Student: The target is the DUF6876 domain-containing protein from Arsenicibacter rosenii: MTPAEKADHLTKELRRFTGTVTWFRHILFPKYLYTEGVRFLAEEAEAYWLIEMIFAFQTKPVIRNAGYFQAWDLIVHDNKTATLTCENGNCDLVFTHHLTFTDFPLPKVKMFFIHDTLLLTSEY

The starting antibody Fv, numbered sequentially along each chain, is: VH: QVQLVQSGAEVKKPGSSVKVSCKASGGSLEASVISWVRQAPGQGLEWMGGIMTILDTTNYAQKFQGRVTITADESTSTAYMELSSLRSEDTAVYYCARASTFSTPDSPQDHLALDIWGQGTTVTVSS VL: QSALTQPASVSASPGQSITISCTGTSSDLGDDSSVSWYQQHPGKAPKLLIFDNRYRPSGVSHRFSGSKSGNTASLTISGLQAEDEADYYCSSLIGGFTFVFGTGTKVTVL

Co-folded model of the target and the binder:
Amino acid sequence: MTPAEKADHLTKELRRFTGTVTWFRHILFPKYLYTEGVRFLAEEAEAYWLIEMIFAFQTKPVIRNAGYFQAWDLIVHDNKTATLTCENGNCDLVFTHHLTFTDFPLPKVKMFFIHDTLLLTSEY
Amino acid sequence: QVQLVQSGAEVKKPGSSVKVSCKASGGSLEASVISWVRQAPGQGLEWMGGIMTILDTTNYAQKFQGRVTITADESTSTAYMELSSLRSEDTAVYYCARASTFSTPDSPQDHLALDIWGQGTTVTVSS
Amino acid sequence: QSALTQPASVSASPGQSITISCTGTSSDLGDDSSVSWYQQHPGKAPKLLIFDNRYRPSGVSHRFSGSKSGNTASLTISGLQAEDEADYYCSSLIGGFTFVFGTGTKVTVL
Repeated sequence: MTPAEKADHLTKELRRFTGTVTWFRHILFPKYLYTEGVRFLAEEAEAYWLIEMIFAFQTKPVIRNAGYFQAWDLIVHDNKTATLTCENGNCDLVFTHHLTFTDFPLPKVKMFFIHDTLLLTSEY
Repeated sequence: QVQLVQSGAEVKKPGSSVKVSCKASGGSLEASVISWVRQAPGQGLEWMGGIMTILDTTNYAQKFQGRVTITADESTSTAYMELSSLRSEDTAVYYCARASTFSTPDSPQDHLALDIWGQGTTVTVSS
Repeated sequence: QSALTQPASVSASPGQSITISCTGTSSDLGDDSSVSWYQQHPGKAPKLLIFDNRYRPSGVSHRFSGSKSGNTASLTISGLQAEDEADYYCSSLIGGFTFVFGTGTKVTVL
């Protein structure tokens, strides 16, 4: 499967997650939960690092002050760097983190962190 | 695939320090949990400590508390382990290993295990 | 922290099955513990065989299986092959990202 075929496949598969019946916990961040769609993304894209990064960033004052609703957006650039951003519930950009390298298979992904639970936008 | 490439072998005198590097190749150490594990000749594996890079949080085994320092430089994707006040019994192969998160079909709880290992760095402490 | 206790050695003929025990305290190996198993050939880095007591990562043979009961974890190698001759270590995740290793078991294929 080529990289483009993998990205197309994942994009289609992610759309199937329109809700969740099971919530999952990461052993390093037991306060937080994530959905079936986020678990699928983490497994299929080898992207537990993304979940871990978002959960770790919850310790930052600027993130704690963003409120109960956060929009997280990952943009992968052509040179294999990436930008991870957080917006609050008013669409204010409150945080930007630059990744020096990633092989994440999608050019972008967006997730919500709502009431300590990480979910795909399609699951909202 | 991420590979961990460690610095070369070292010969040290008692009382000195050693700093071993562990560089991620084909990936990065961002949001990584890196452990350092040593193995003396003919002996078993011994966990020394680890670092969660995104939070810069370290844990050390009690035996090494006060002698070991684990750091990471995310800009170079390199973790370091420094062991001070070396003794002959510190002669060992020193490994870095990255903990990976694993999901299970039967549990909502994810788990950690040391999935990716460096090739090891031999440190010999002799007078 | 004390190492987890394993037998020093186990041997069997090709095609047989062996079981390696790993015992510790309830704080190290109790009901909520997560045990991993590692294989190490001479001169090489360890390789993960089992995580969370009984699961295999991708690419690990189904001949390797794990279990845990009480304060004892077990690794079973079925259909023993020559390449299984190696040292085997259990490890427990005992909090956050702190690990403890077992004493190690040398497996000899006769």

Tutor: Every structure and effect here comes from comparing computed predictions, not from measurement.

Student: What's the likely effect of the first trial, heavy-chain T104V?

Tutor: Likely no real change, so the start remains the running best. A backbone hydrogen bond to target R39 fades to a marginal contact, while heavy-chain S28 settles against target F101. Valine resembles threonine in shape, which suggests the hydroxyl matters little.

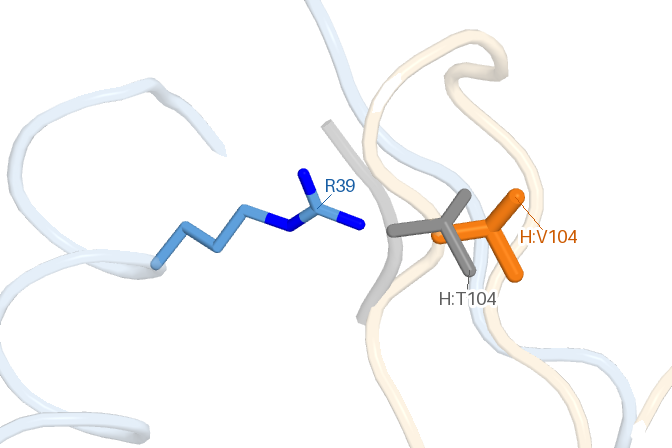
Heavy-chain T104V beside target R39, with the old side chain gray, the new one orange and the target blue. These views use one predicted model apiece and draw its polar contacts as dashes; the text goes by what most predictions agree on, which may be fewer bonds.

Student: Assess whether heavy-chain G26F/S103D/D110Q with light-chain F97Q damages binding.

Tutor: It does; predicted binding suffers badly, and no reliable pose emerges. Previously, heavy-chain S103 hydrogen-bonds to target E43, heavy-chain D110 forms a salt bridge with target R39, and light-chain F97 rests on target L28. Placing an acid beside E43 may cause repulsion, but no mutation can be singled out.

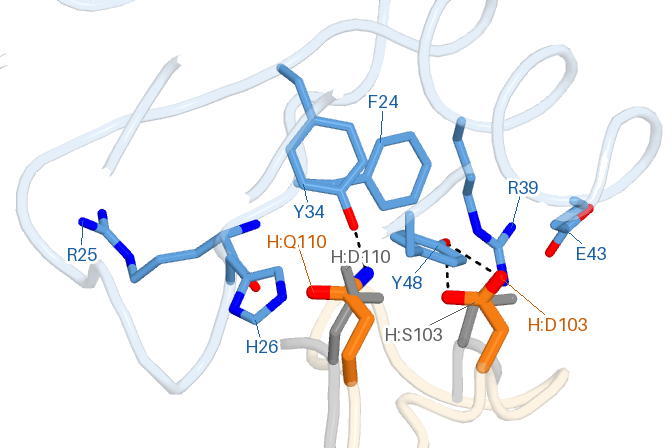
Heavy-chain S103D/D110Q with target R25, Y34, R39, E43 and Y48.

Student: Does heavy-chain I54L/T101A/S107D/Q109P compromise recognition of the target?

Tutor: Yes, predicted recognition is severely compromised, and the antibody cannot be placed with confidence. Alanine lacks the hydroxyl of heavy-chain T101, a residue that hydrogen-bonds to target H26 and E52. Proline might distort the loop where heavy-chain Q109 bonds to the backbone of target R25. The individual effects remain unresolved.

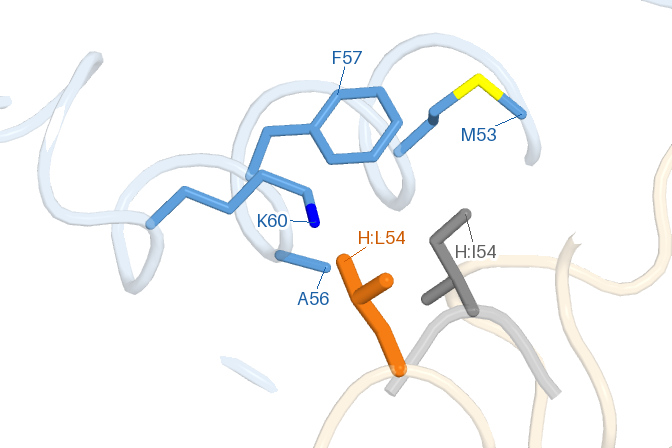
Heavy-chain I54L with target M53, A56, F57 and K60.

Student: What's the likely effect of heavy-chain G26L?

Tutor: Likely no real change. Leucine, like glycine, only grazes target F101, so its extra bulk seems to find little use. Heavy-chain E30 gains contact with target M53, without evident benefit.

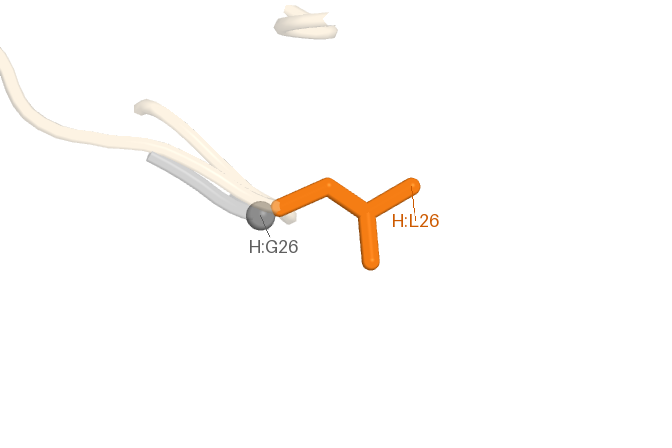
Heavy-chain G26L, with no target residue near enough to draw.

Student: Assess whether heavy-chain I54K damages binding.

Tutor: It does; modelled binding suffers greatly, leaving no trustworthy pose. The isoleucine lies against target M53, A56 and F57, a hydrophobic patch on a helix. Lysine probably pays heavily for bringing a charge onto that surface.

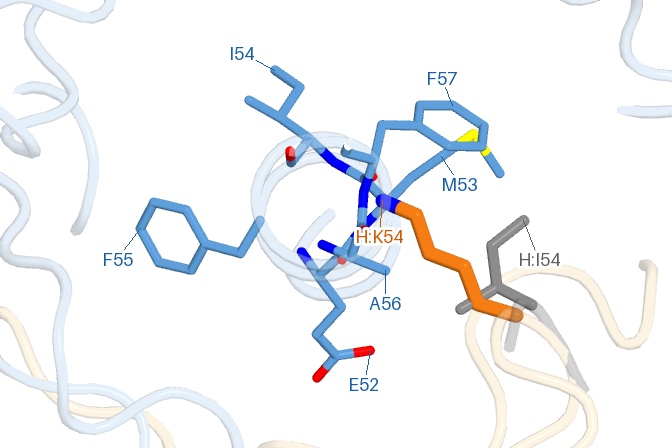
Heavy-chain I54K laid onto the earlier design's pose, with target E52, M53, A56 and F57.

Student: Does heavy-chain A31S compromise recognition?

Tutor: No, predicted recognition is essentially unaffected. Alanine touches target M53, whereas serine contacts target W49 and hydrogen-bonds to its backbone. The new bond may merely repay the cost of taking water away from the hydroxyl. The start is still the running best.

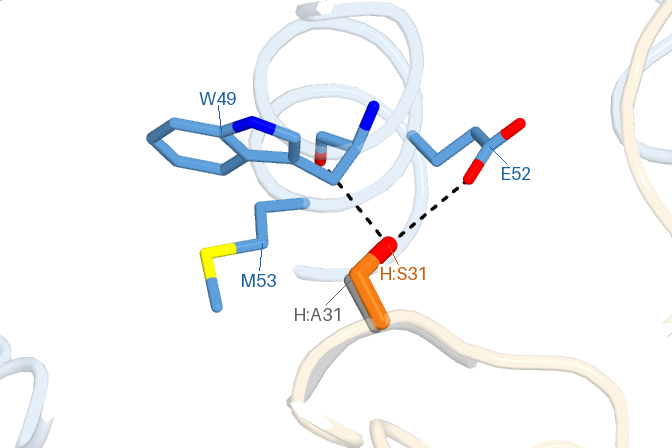
Heavy-chain A31S with target W49, E52 and M53.

Student: What's the likely effect of heavy-chain P108M/D110I with light-chain G96I?

Tutor: Likely a large loss in binding. Both heavy-chain positions keep their backbone bonds to target R25, and light-chain I96 reaches target L28. However, heavy-chain 110 gives up its salt bridge to target R39 and its hydrogen bond to target Y34. Heavy-chain S103 and S107 also lose contacts with R39, and heavy-chain T101 loses its bond to target H26. This wider loosening may explain the loss.

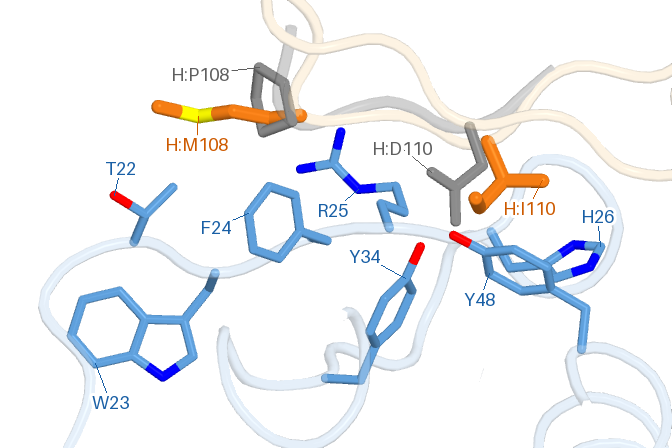
Heavy-chain P108M/D110I with target T22, F24, R25, H26, Y34 and Y48.

Student: Assess whether heavy-chain A31V damages binding.

Tutor: It doesn't; predicted binding improves, and this becomes the running best. Alanine meets only target M53, but valine fits against W49 and E52 as well, and heavy-chain E30 also comes to rest on M53. Since serine makes little difference here, the gain plausibly comes from branched, nonpolar bulk filling space along the helix.

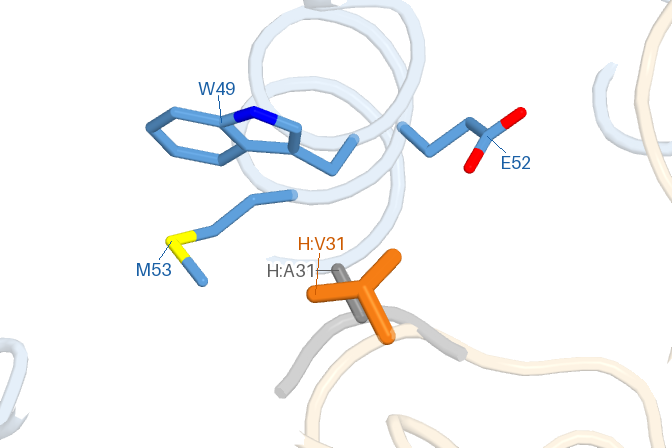
Heavy-chain A31V with target W49, E52 and M53.

Student: Does heavy-chain I54L on its own compromise recognition?

Tutor: Yes, recognition is predicted to weaken, so isoleucine stays. In the running best it contacts target A56, while leucine contacts target M53, A56 and F57. Those contacts don't explain the loss, though isoleucine's branching may suit the site better.

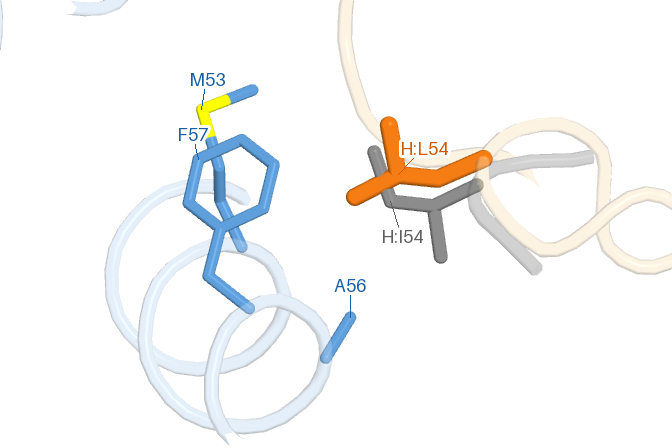
Heavy-chain I54L with target M53, A56 and F57.

Student: What's the likely effect of heavy-chain P108R?

Tutor: Likely no real change, and it isn't adopted in this trial. Arginine preserves the packing against target F24 and the backbone bond to target R25, and extends to target T22. Meanwhile, heavy-chain Q109 loses its bond to the R25 backbone, perhaps cancelling any gain.

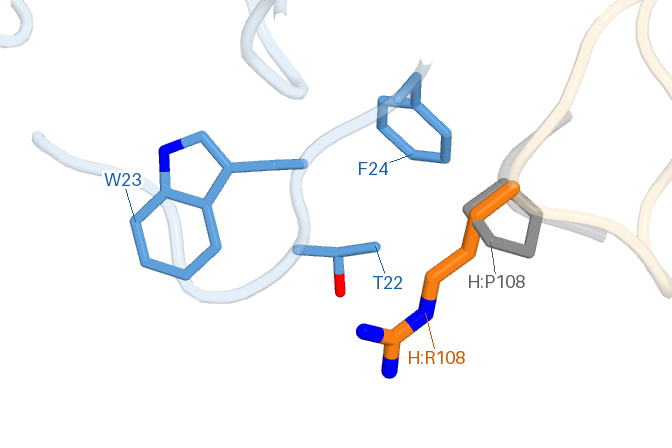
Heavy-chain P108R with target T22, W23 and F24.

Student: Assess whether heavy-chain L55G/S103I/T104I/P108S damages binding.

Tutor: It does; computed binding suffers sharply. Heavy-chain G55 no longer holds target A56, and heavy-chain S108 lets go of target F24. Heavy-chain I103 lies against target R39, E43 and Y48 but lacks serine's hydrogen bond to E43. Lost packing and a greasy group among charges could both contribute.

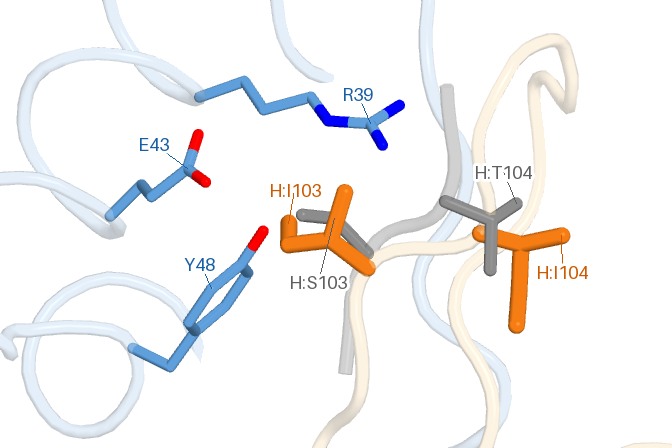
Heavy-chain S103I/T104I with target R39, E43 and Y48.

Student: Does heavy-chain P108R/Q109E/D110S compromise recognition?

Tutor: No, predicted recognition improves, and all three mutations join the running best. Heavy-chain R108 adds contact with target T22. Heavy-chain E109 lies along target R25 and I27, replacing glutamine's bond to the R25 backbone with a potentially helpful opposite charge. Heavy-chain S110 pairs its backbone with those of both R25 and I27.

Aspartate's salt bridge to target R39 and bonds to target Y34 and Y48 disappear, so they are dispensable in this setting. Closer pairing with the target loop may compensate. P108R alone is neutral, which implicates the other mutations or the combination.

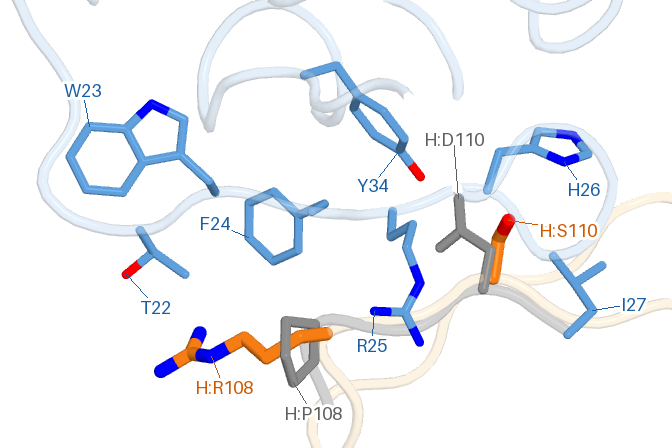
Heavy-chain P108R/D110S with target T22, F24, R25, I27 and Y34.

Student: What's the likely effect of heavy-chain S100K/T104V/H111K with light-chain F99W?

Tutor: Likely a gain in binding, and the set is carried forward. The mutated residues' contacts don't explain it. Before and after, heavy-chain 100 and light-chain 99 have no stable target contact, heavy-chain 111 only brushes target I27, and heavy-chain 104 bonds through its backbone to target R39.

The effect may be indirect. Heavy-chain M52 gains contact with target F29 and heavy-chain S103 adds a backbone bond to target E43, although heavy-chain L112 leaves target I27.

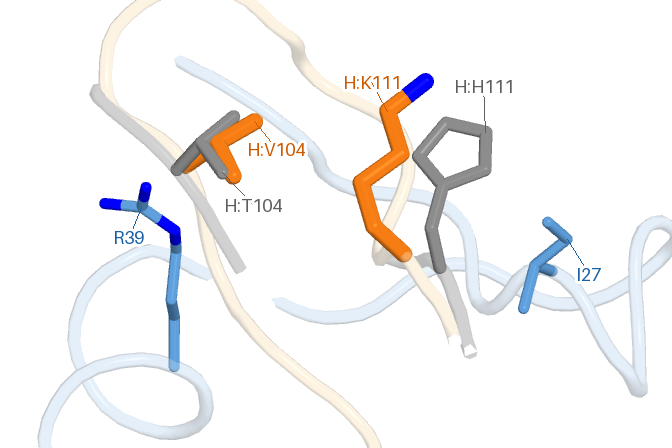
Heavy-chain T104V/H111K with target I27 and R39.

Student: Assess whether light-chain G96R damages binding.

Tutor: It doesn't; predicted binding is stable, and glycine stays. Glycine scarcely reaches target L28, while arginine hydrogen-bonds to its backbone. Restraining such a flexible side chain may cost about what the bond provides.

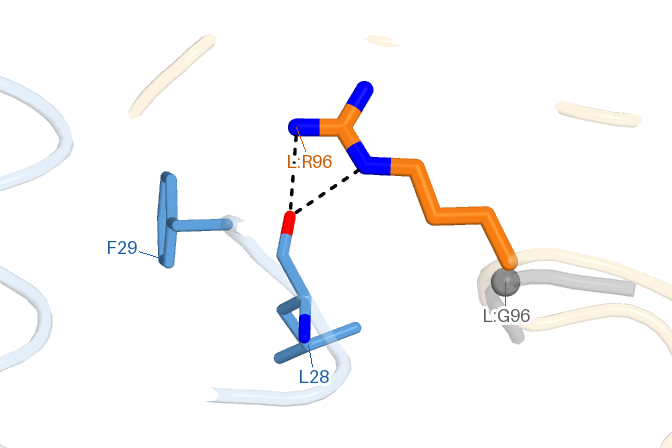
Light-chain G96R with target L28 and F29.

Student: Does heavy-chain M52D compromise recognition?

Tutor: Yes, modelled recognition is compromised, so methionine stays. It covers target L28 and F29, whereas aspartate only skims F29. A short, charged side chain is probably a poor partner for these hydrophobic residues, even though heavy-chain T101 regains its bond to target H26.

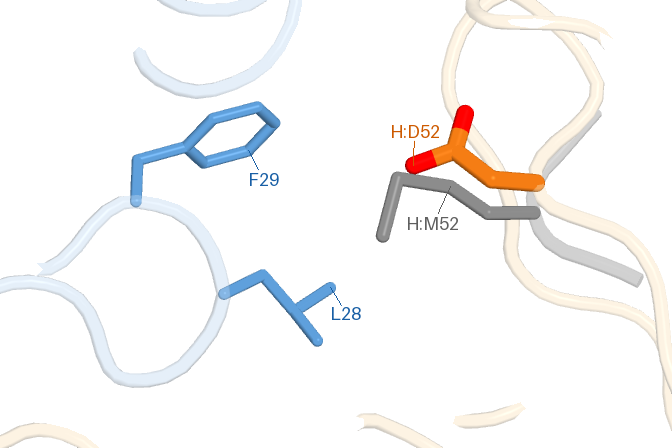
Heavy-chain M52D with target L28 and F29.

Student: What's the likely effect of heavy-chain R108M?

Tutor: Likely no real change, so arginine remains. Methionine loses contact with target F24 but retains target T22 and the backbone bond to target R25. The positive charge therefore seems unnecessary here.

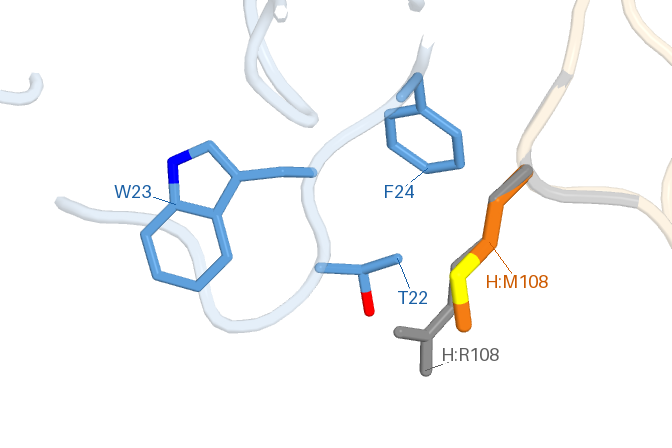
Heavy-chain R108M with target T22, W23 and F24.

Student: Which design is best overall?

Tutor: The one carrying heavy-chain A31V/S100K/T104V/P108R/Q109E/D110S/H111K and light-chain F99W. It is predicted to bind far better than the start, with a confidently modelled interface: VH: QVQLVQSGAEVKKPGSSVKVSCKASGGSLEVSVISWVRQAPGQGLEWMGGIMTILDTTNYAQKFQGRVTITADESTSTAYMELSSLRSEDTAVYYCARAKTFSVPDSRESKLALDIWGQGTTVTVSS VL: QSALTQPASVSASPGQSITISCTGTSSDLGDDSSVSWYQQHPGKAPKLLIFDNRYRPSGVSHRFSGSKSGNTASLTISGLQAEDEADYYCSSLIGGFTWVFGTGTKVTVL

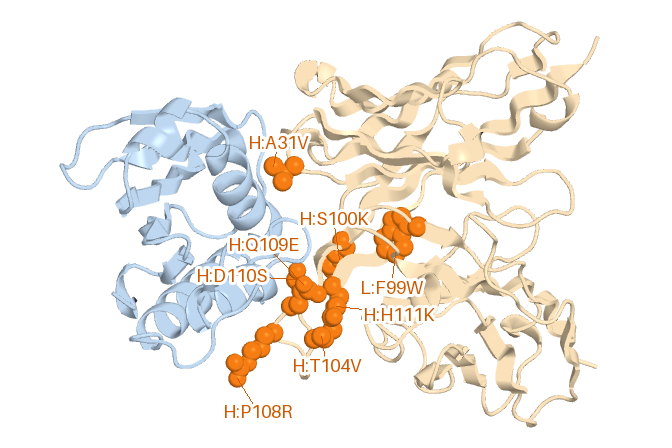
The final complex, with the target pale blue, the binder pale orange and side chains that differ from the start as orange spheres.

Student: What does this target want from a binder?

Tutor: The predictions favor an interface carried by the heavy chain. Along the target helix bearing W49, M53, A56 and F57, they favor nonpolar side chains of the appropriate shape: heavy-chain V31, I54 and probably L55. Target L28 and F29 also suit hydrophobic cover, from heavy-chain M52, with heavy-chain L112 helping on L28.

The polar contacts come from heavy-chain E30 at target H97, and from small hydroxyl residues: heavy-chain T101 at target E52 and heavy-chain S103 at target E43 and Y48. Heavy-chain 108 to 110 pairs with the target backbone around R25. Position 108 tolerates proline, arginine or methionine, while E109, which forms a salt bridge with R25 in the final model, and a small S110 are favored as a set with R108.

The predictions argue against lysine or even leucine at heavy-chain 54, aspartate at heavy-chain 52, and assuming that an added contact is an improvement.